The starting design is a 63-residue minibinder with three helices, modelled with the first two lying against a diguanylate cyclase from Gammaproteobacteria incertae sedis.

Target sequence: MKRARRYEKPLSVILCDLDNFKQINDSYGHQVGDEVLIVIARLILKSVRVTDFAGRWGGEEFMIICPESDLNQAIRVAEKLRMEIEMQPFSEIGQRTSSFGVASFVLGDDIDAMLKRADRCTLSCKKRW

Starting binder: MSKEEIKKKLIKNFLYVYNKLTEEDRKEFKKKFDKLEEDPNIKQADSLELTNEFVEKKKKERQ

Nothing here is measured in a laboratory: every structure, and the effect of every change, is a computed prediction.

The binder's first helix sets L10 against target W57 and M63, I11 against target V13 and I111, and F14 against target F53 and I65. Beside these nonpolar contacts, binder K7 forms salt bridges with target E61 and D119. Binder Y18, F29, K30 and F33 also gather around target F53, and the loop after the second helix hydrogen-bonds to target R56. Each candidate is made from the parent, the best design so far, and compared with it.

The first candidate changes K to L at positions 8 and 12, P to L at position 40 and N to Q at position 41. Its predicted bond with the target is weaker than the parent's. In the parent, both lysines touch target I111, K8 pairs with target D112, and N41 hydrogen-bonds to target R56. Leucine cannot keep the salt bridge, but the candidate has no reliable pose and no single change can be blamed.

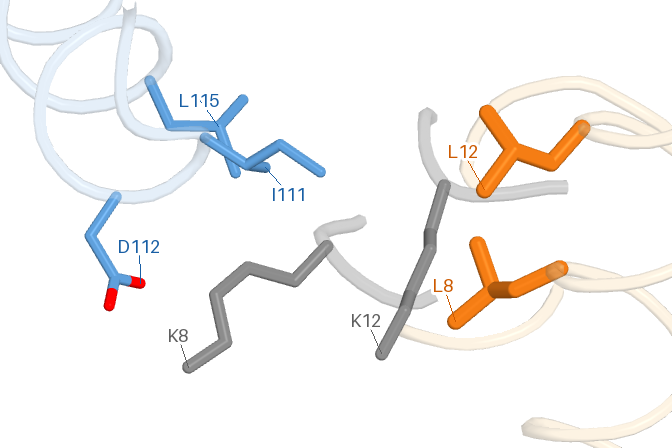
K to L at positions 8 and 12, overlaid on the parent's pose near target I111, D112 and L115, with old side chains gray, new ones orange and target residues blue. Throughout, dashed lines are the polar contacts of just the one model drawn; a bond that most other predictions lack is treated as absent in the text.

For Y to K at position 18, the computed verdict is that binding worsens. The tyrosine lies against target F53 and P67, whereas the lysine variant cannot be placed with confidence. A flexible, charged chain is probably a poor substitute for a ring on this nonpolar patch.

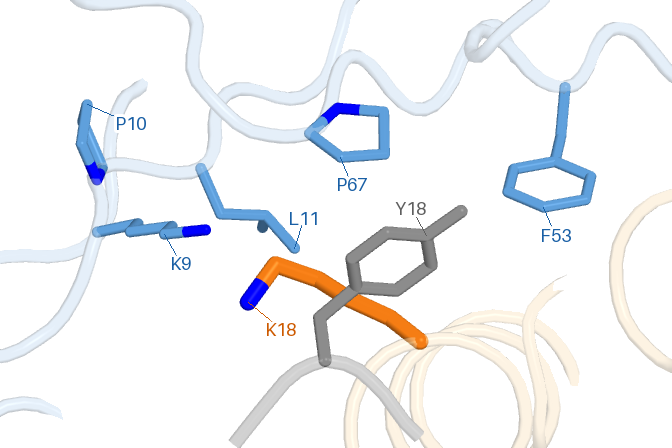
Y to K at position 18, near target L11, F53 and P67.

Changing R to Q at position 62 seems, in the prediction, unfavorable to binding. This third-helix arginine has no stable contact with the target, and the candidate's pose is uncertain, so the contacts do not explain the result.

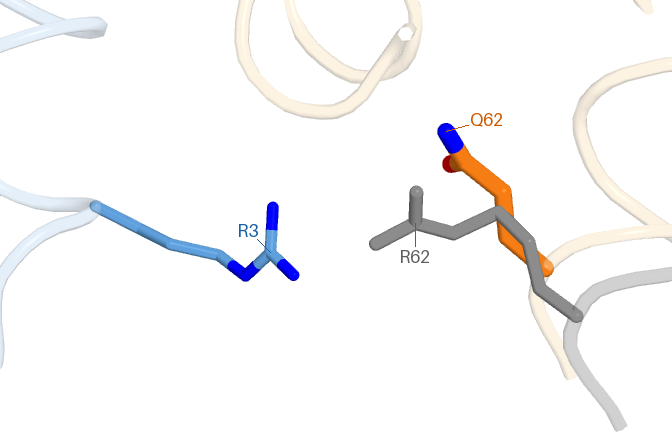
R to Q at position 62, overlaid on the parent's pose with target R3.

With I to Y at position 11, predicted affinity falls sharply. The isoleucine fits against target V13 and I111, and no dependable pose emerges once it is replaced. The site may lack room for a large ring with a polar hydroxyl.

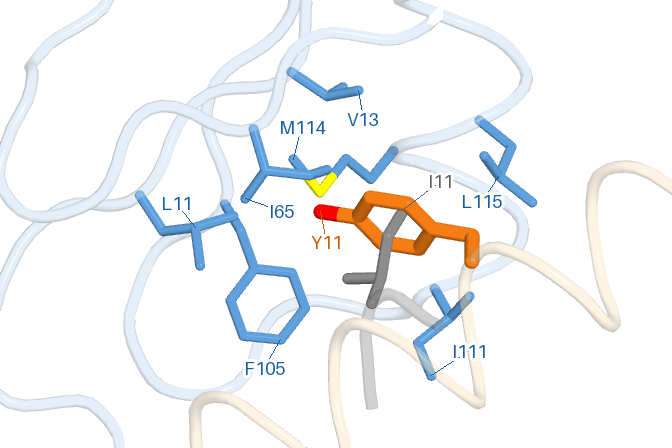
I to Y at position 11, among target V13, I65, I111 and L115.

If K is changed to P at position 8, binding is expected to be poorer. The lysine touches target I111 and pairs with target D112. Proline removes the charge and may also disrupt the first helix, though without a trustworthy pose both explanations remain inferences.

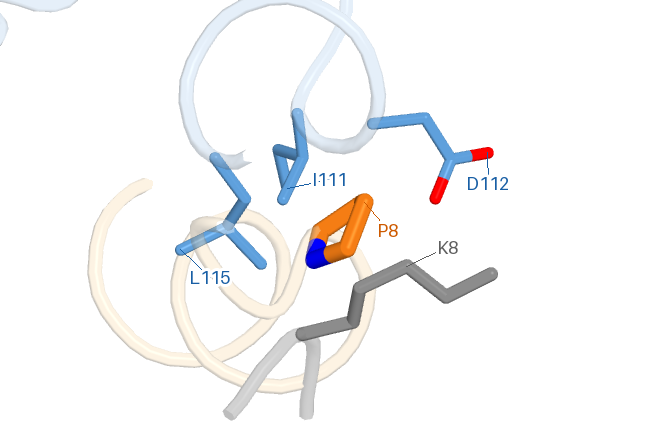
K to P at position 8, overlaid on the parent's pose near target I111, D112 and L115.

In the candidate with E to M at position 37, the modelled bond with the target is stronger. The glutamate rests only on target L45, while methionine reaches target A41, I44, L45, A54, G55 and F62. A flexible, uncharged side chain apparently suits this hydrophobic pocket between helix and strand, where a carboxylate would be costly to bury. The binder also shifts, rearranging contacts elsewhere, and this candidate becomes the parent.

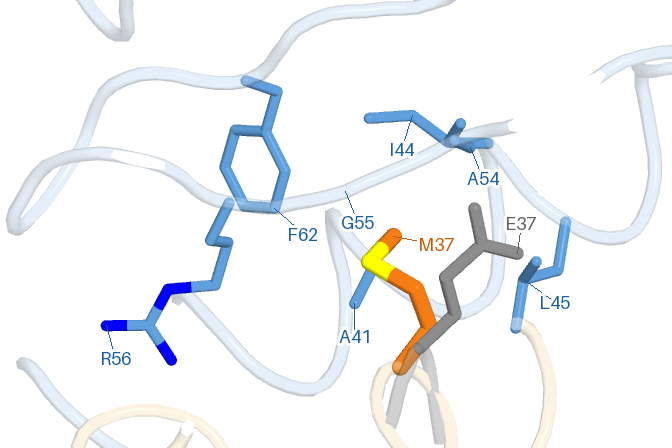
E to M at position 37, with the old binder overlaid on the new pose, among target A41, I44, L45 and F62.

The computed verdict on N to Y at position 19 is that binding holds steady. In the new parent the asparagine has no lasting contact, and tyrosine only grazes target K9, L11 and F105, probably burying too little surface to matter. The change is not kept.

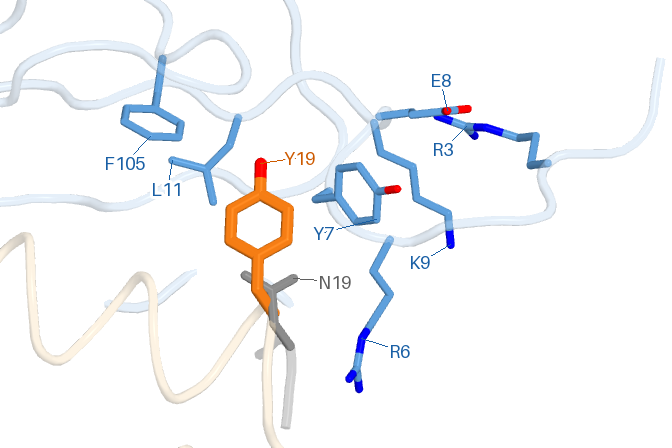
N to Y at position 19, near target K9, L11 and F105.

Changing I to L at position 42 appears inconsequential for predicted binding. Both isomers lean on target R56 from the binder's loop. The leucine variant adds a backbone hydrogen bond to that arginine without evident benefit, and isoleucine stays.

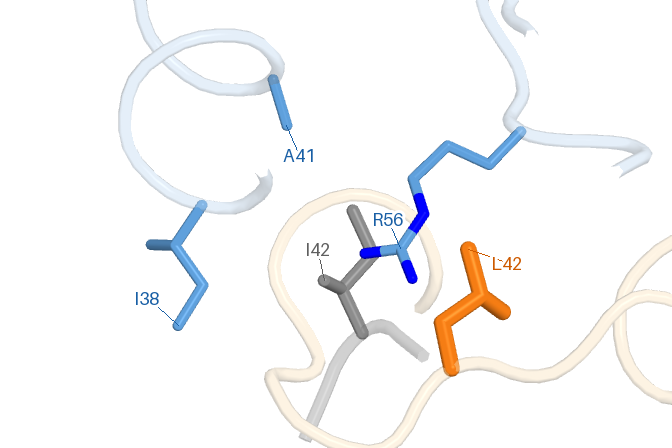
I to L at position 42, near target I38, A41 and R56.

With K to M at position 12, predicted affinity stays about the same. Lysine rests against target I111 and methionine merely brushes it, which suggests that this contact contributes little. The parent is retained.

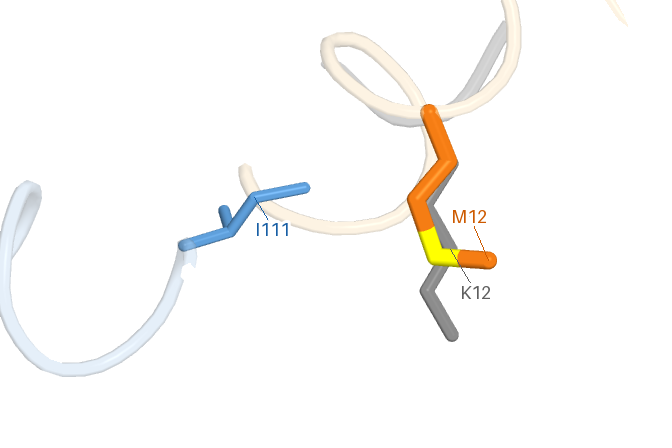
K to M at position 12, beside target I111.

If K to L at position 12, Y to H at position 18 and K to Y at position 30 are combined, binding is expected to be poorer. The pose shifts, and residue 12 moves from target I111 to L115. Histidine touches target L11, F53 and P67 but lacks the tyrosine's hydrogen bond to target E68. Residue 30 keeps target F53 while losing target V50 and D52, including a hydrogen bond to the D52 backbone. The lost polar contacts are a plausible cost, although none is tested alone.

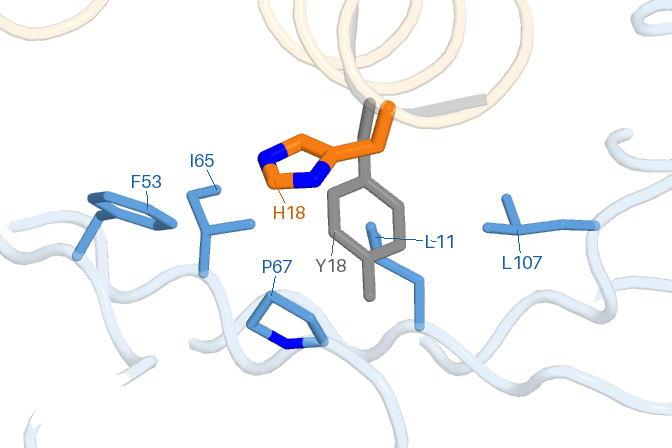
Y to H at position 18, with the old binder overlaid on the new pose, near target L11, F53 and P67.

Another candidate combines K to M at position 3, I to Y at position 6, Y to F at position 18 and K to W at position 30. Its predicted bond with the target is far weaker, and it has no reliable pose. In the parent, K3 and I6 both touch target W57. The new side chains cannot reproduce the salt bridge from K3 to target E61 or the hydrogen bond from Y18 to target E68, and tryptophan may fit poorly where K30 meets target D52. The share of each change is unknown.

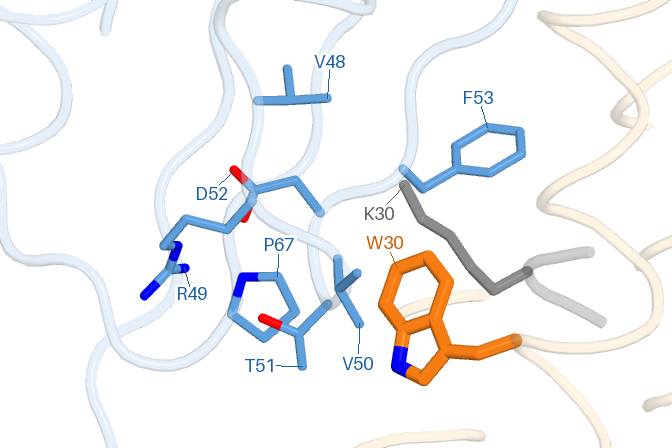
K to W at position 30, near target V50, D52 and F53.

For K to Y at position 7, K to A at position 12 and L to Y at position 15, the computed verdict is worsened binding. Tyrosine at 7 still meets target L15, W57 and M63, but gives up target L115 and the salt bridge to target D119. Binder residues 12 and 15 both let go of target I111, so the first helix seems less well anchored overall.

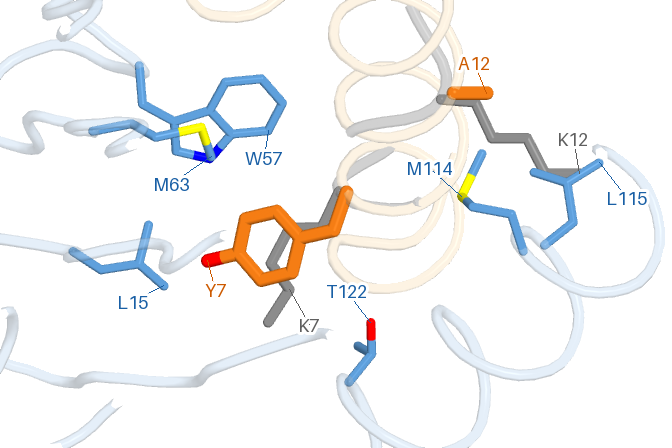
K to Y at position 7 and K to A at position 12, with the old binder overlaid on the new pose, near target L15, W57, M63 and L115.

Together, L to V at position 15, F to L at position 29 and S to F at position 47 seem favorable to modelled binding. Residue 15 moves from target I111 to L11 and L107, and residue 29 stays on target F53. Where serine offered a hydrogen bond to the backbone of target R56, phenylalanine spreads over target F53, A54, G55, M63 and I65. Covering these strands is a likely benefit, though it is not isolated from the other changes. Binder K7 loses its salt bridge to target D119, while binder K12 gains one to target D112. All three changes pass into the parent.

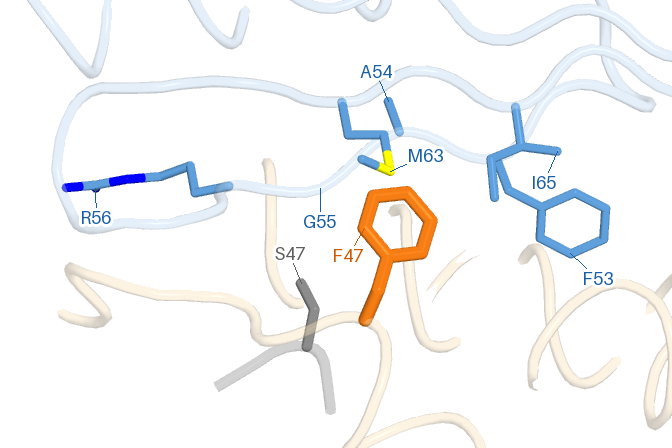
S to F at position 47, near target F53, G55, M63 and I65.

With V to A at position 55, predicted affinity goes up. Neither side chain has a stable contact with the target, so the effect is presumably indirect, perhaps through the seating of the third helix. Elsewhere, binder K30 gains a hydrogen bond to the backbone of target R49, and the backbones of binder F47 and target R56 form another. The alanine is carried forward.

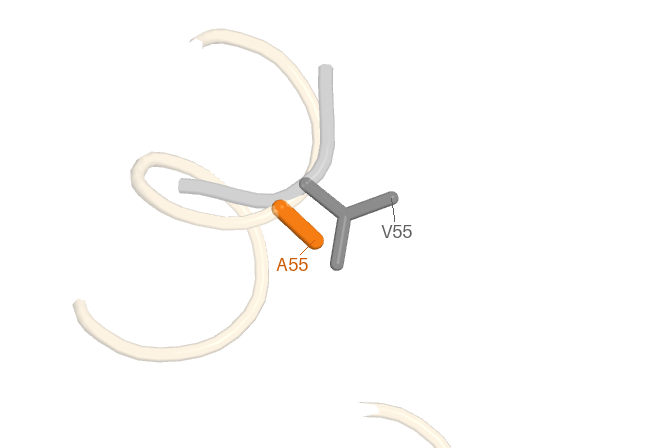
V to A at position 55, with no target residue close enough to draw.

If I is changed to V at position 42, binding is predicted to be poorer. In this parent, isoleucine touches target I38 and R56 and makes a backbone hydrogen bond to the latter. Valine keeps only the packing against R56. Since leucine is tolerated in an earlier parent, side-chain reach may matter more here than branching.

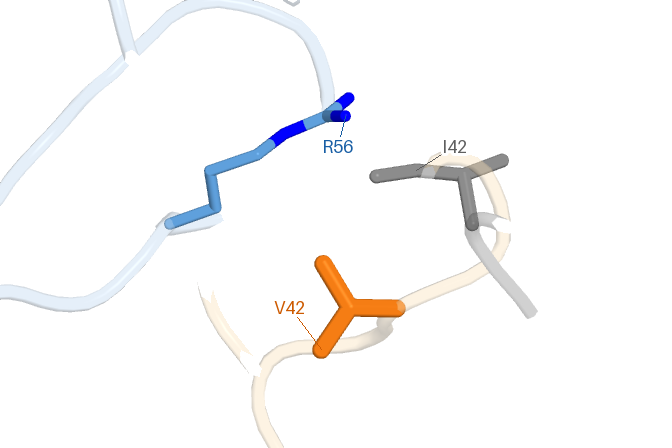
I to V at position 42, with the old binder overlaid on the new pose, beside target R56.

The computed verdict on F to H at position 14 is that binding worsens. Both rings touch target F53 and I65, so the partners alone do not explain it. The more polar histidine may suit them less well, and neighboring binder residues 11, 12 and 15 lose contact with target W129, L115 and L107, respectively.

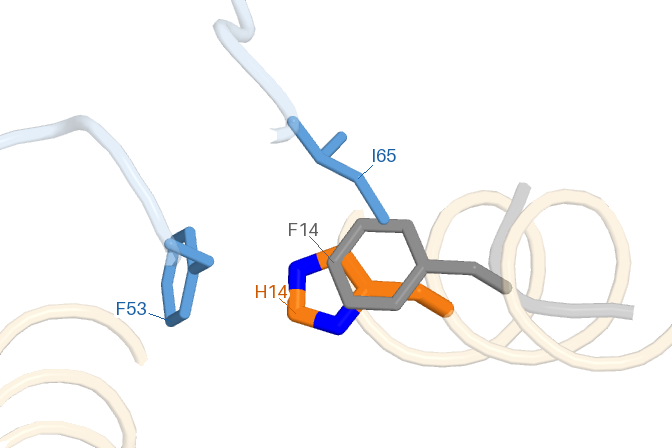
F to H at position 14, against target F53 and I65.

A further candidate joins L to I at position 10, I to V at position 11, F to H at position 14 and L to G at position 36. The combination appears favorable to predicted binding, and it is kept. Residue 10 still meets target W57 and M63, and residue 14 target F53 and I65. The smaller residue 11 retains target V13 and M63 but releases L115 and W129, while residue 36 has no stable contact before or after. New contacts join binder K3 to target W57, V15 to target M114 and Y16 to target I111. Histidine at 14 is unfavorable alone, so the accompanying changes presumably offset or alter its effect, perhaps by letting the first helix settle differently.

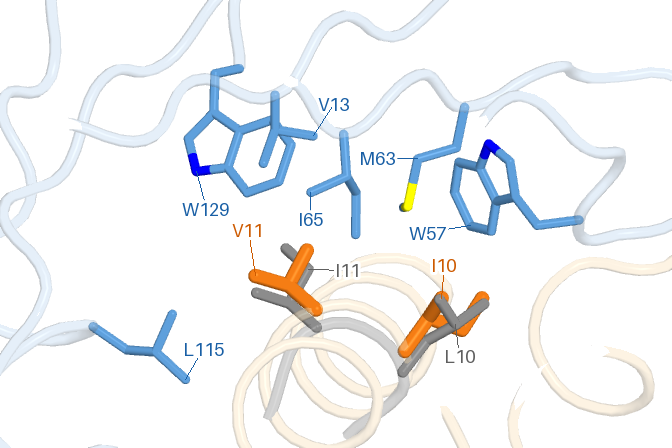
I to V at position 11 and L to I at position 10, near target V13, W57, M63 and L115.

This last candidate is the best overall, with a confidently modelled interface and far better predicted binding than the start. It carries I10, V11, H14, V15, L29, G36, M37, F47 and A55.

Final binder: MSKEEIKKKIVKNHVYVYNKLTEEDRKELKKKFDKGMEDPNIKQADFLELTNEFAEKKKKERQ

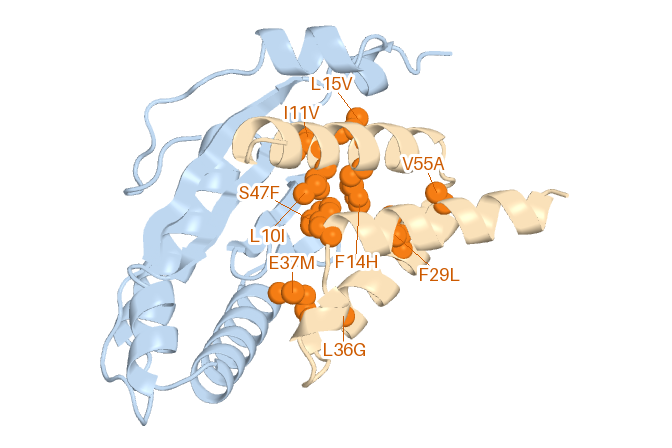
The final complex, with the target pale blue, the binder pale orange and side chains that differ from the start as orange spheres.

Against this target, the predictions favor a binder that covers the nonpolar strands and fills the pocket beside them. Methionine at binder position 37, reaching toward target I44, L45 and F62, is the best-supported contact. Phenylalanine at 47 and compact aliphatic residues at 10, 11 and 15 cover the strands, though their support comes from combined changes. Rings at 14 and 18 meet target F53, with histidine at 14 favored only in combination. Position 42 suits isoleucine or leucine beside target R56, and alanine is preferred to valine at 55, away from the interface.

Around this core, the predictions favor keeping binder K3, which pairs with target E61, and K30, which hydrogen-bonds to the target backbone at R49 and D52. They disfavor tyrosine at binder position 11, lysine at 18, proline at 8, a shorter side chain at 42, and combinations that trade the polar contacts of lysines for nonpolar or aromatic bulk.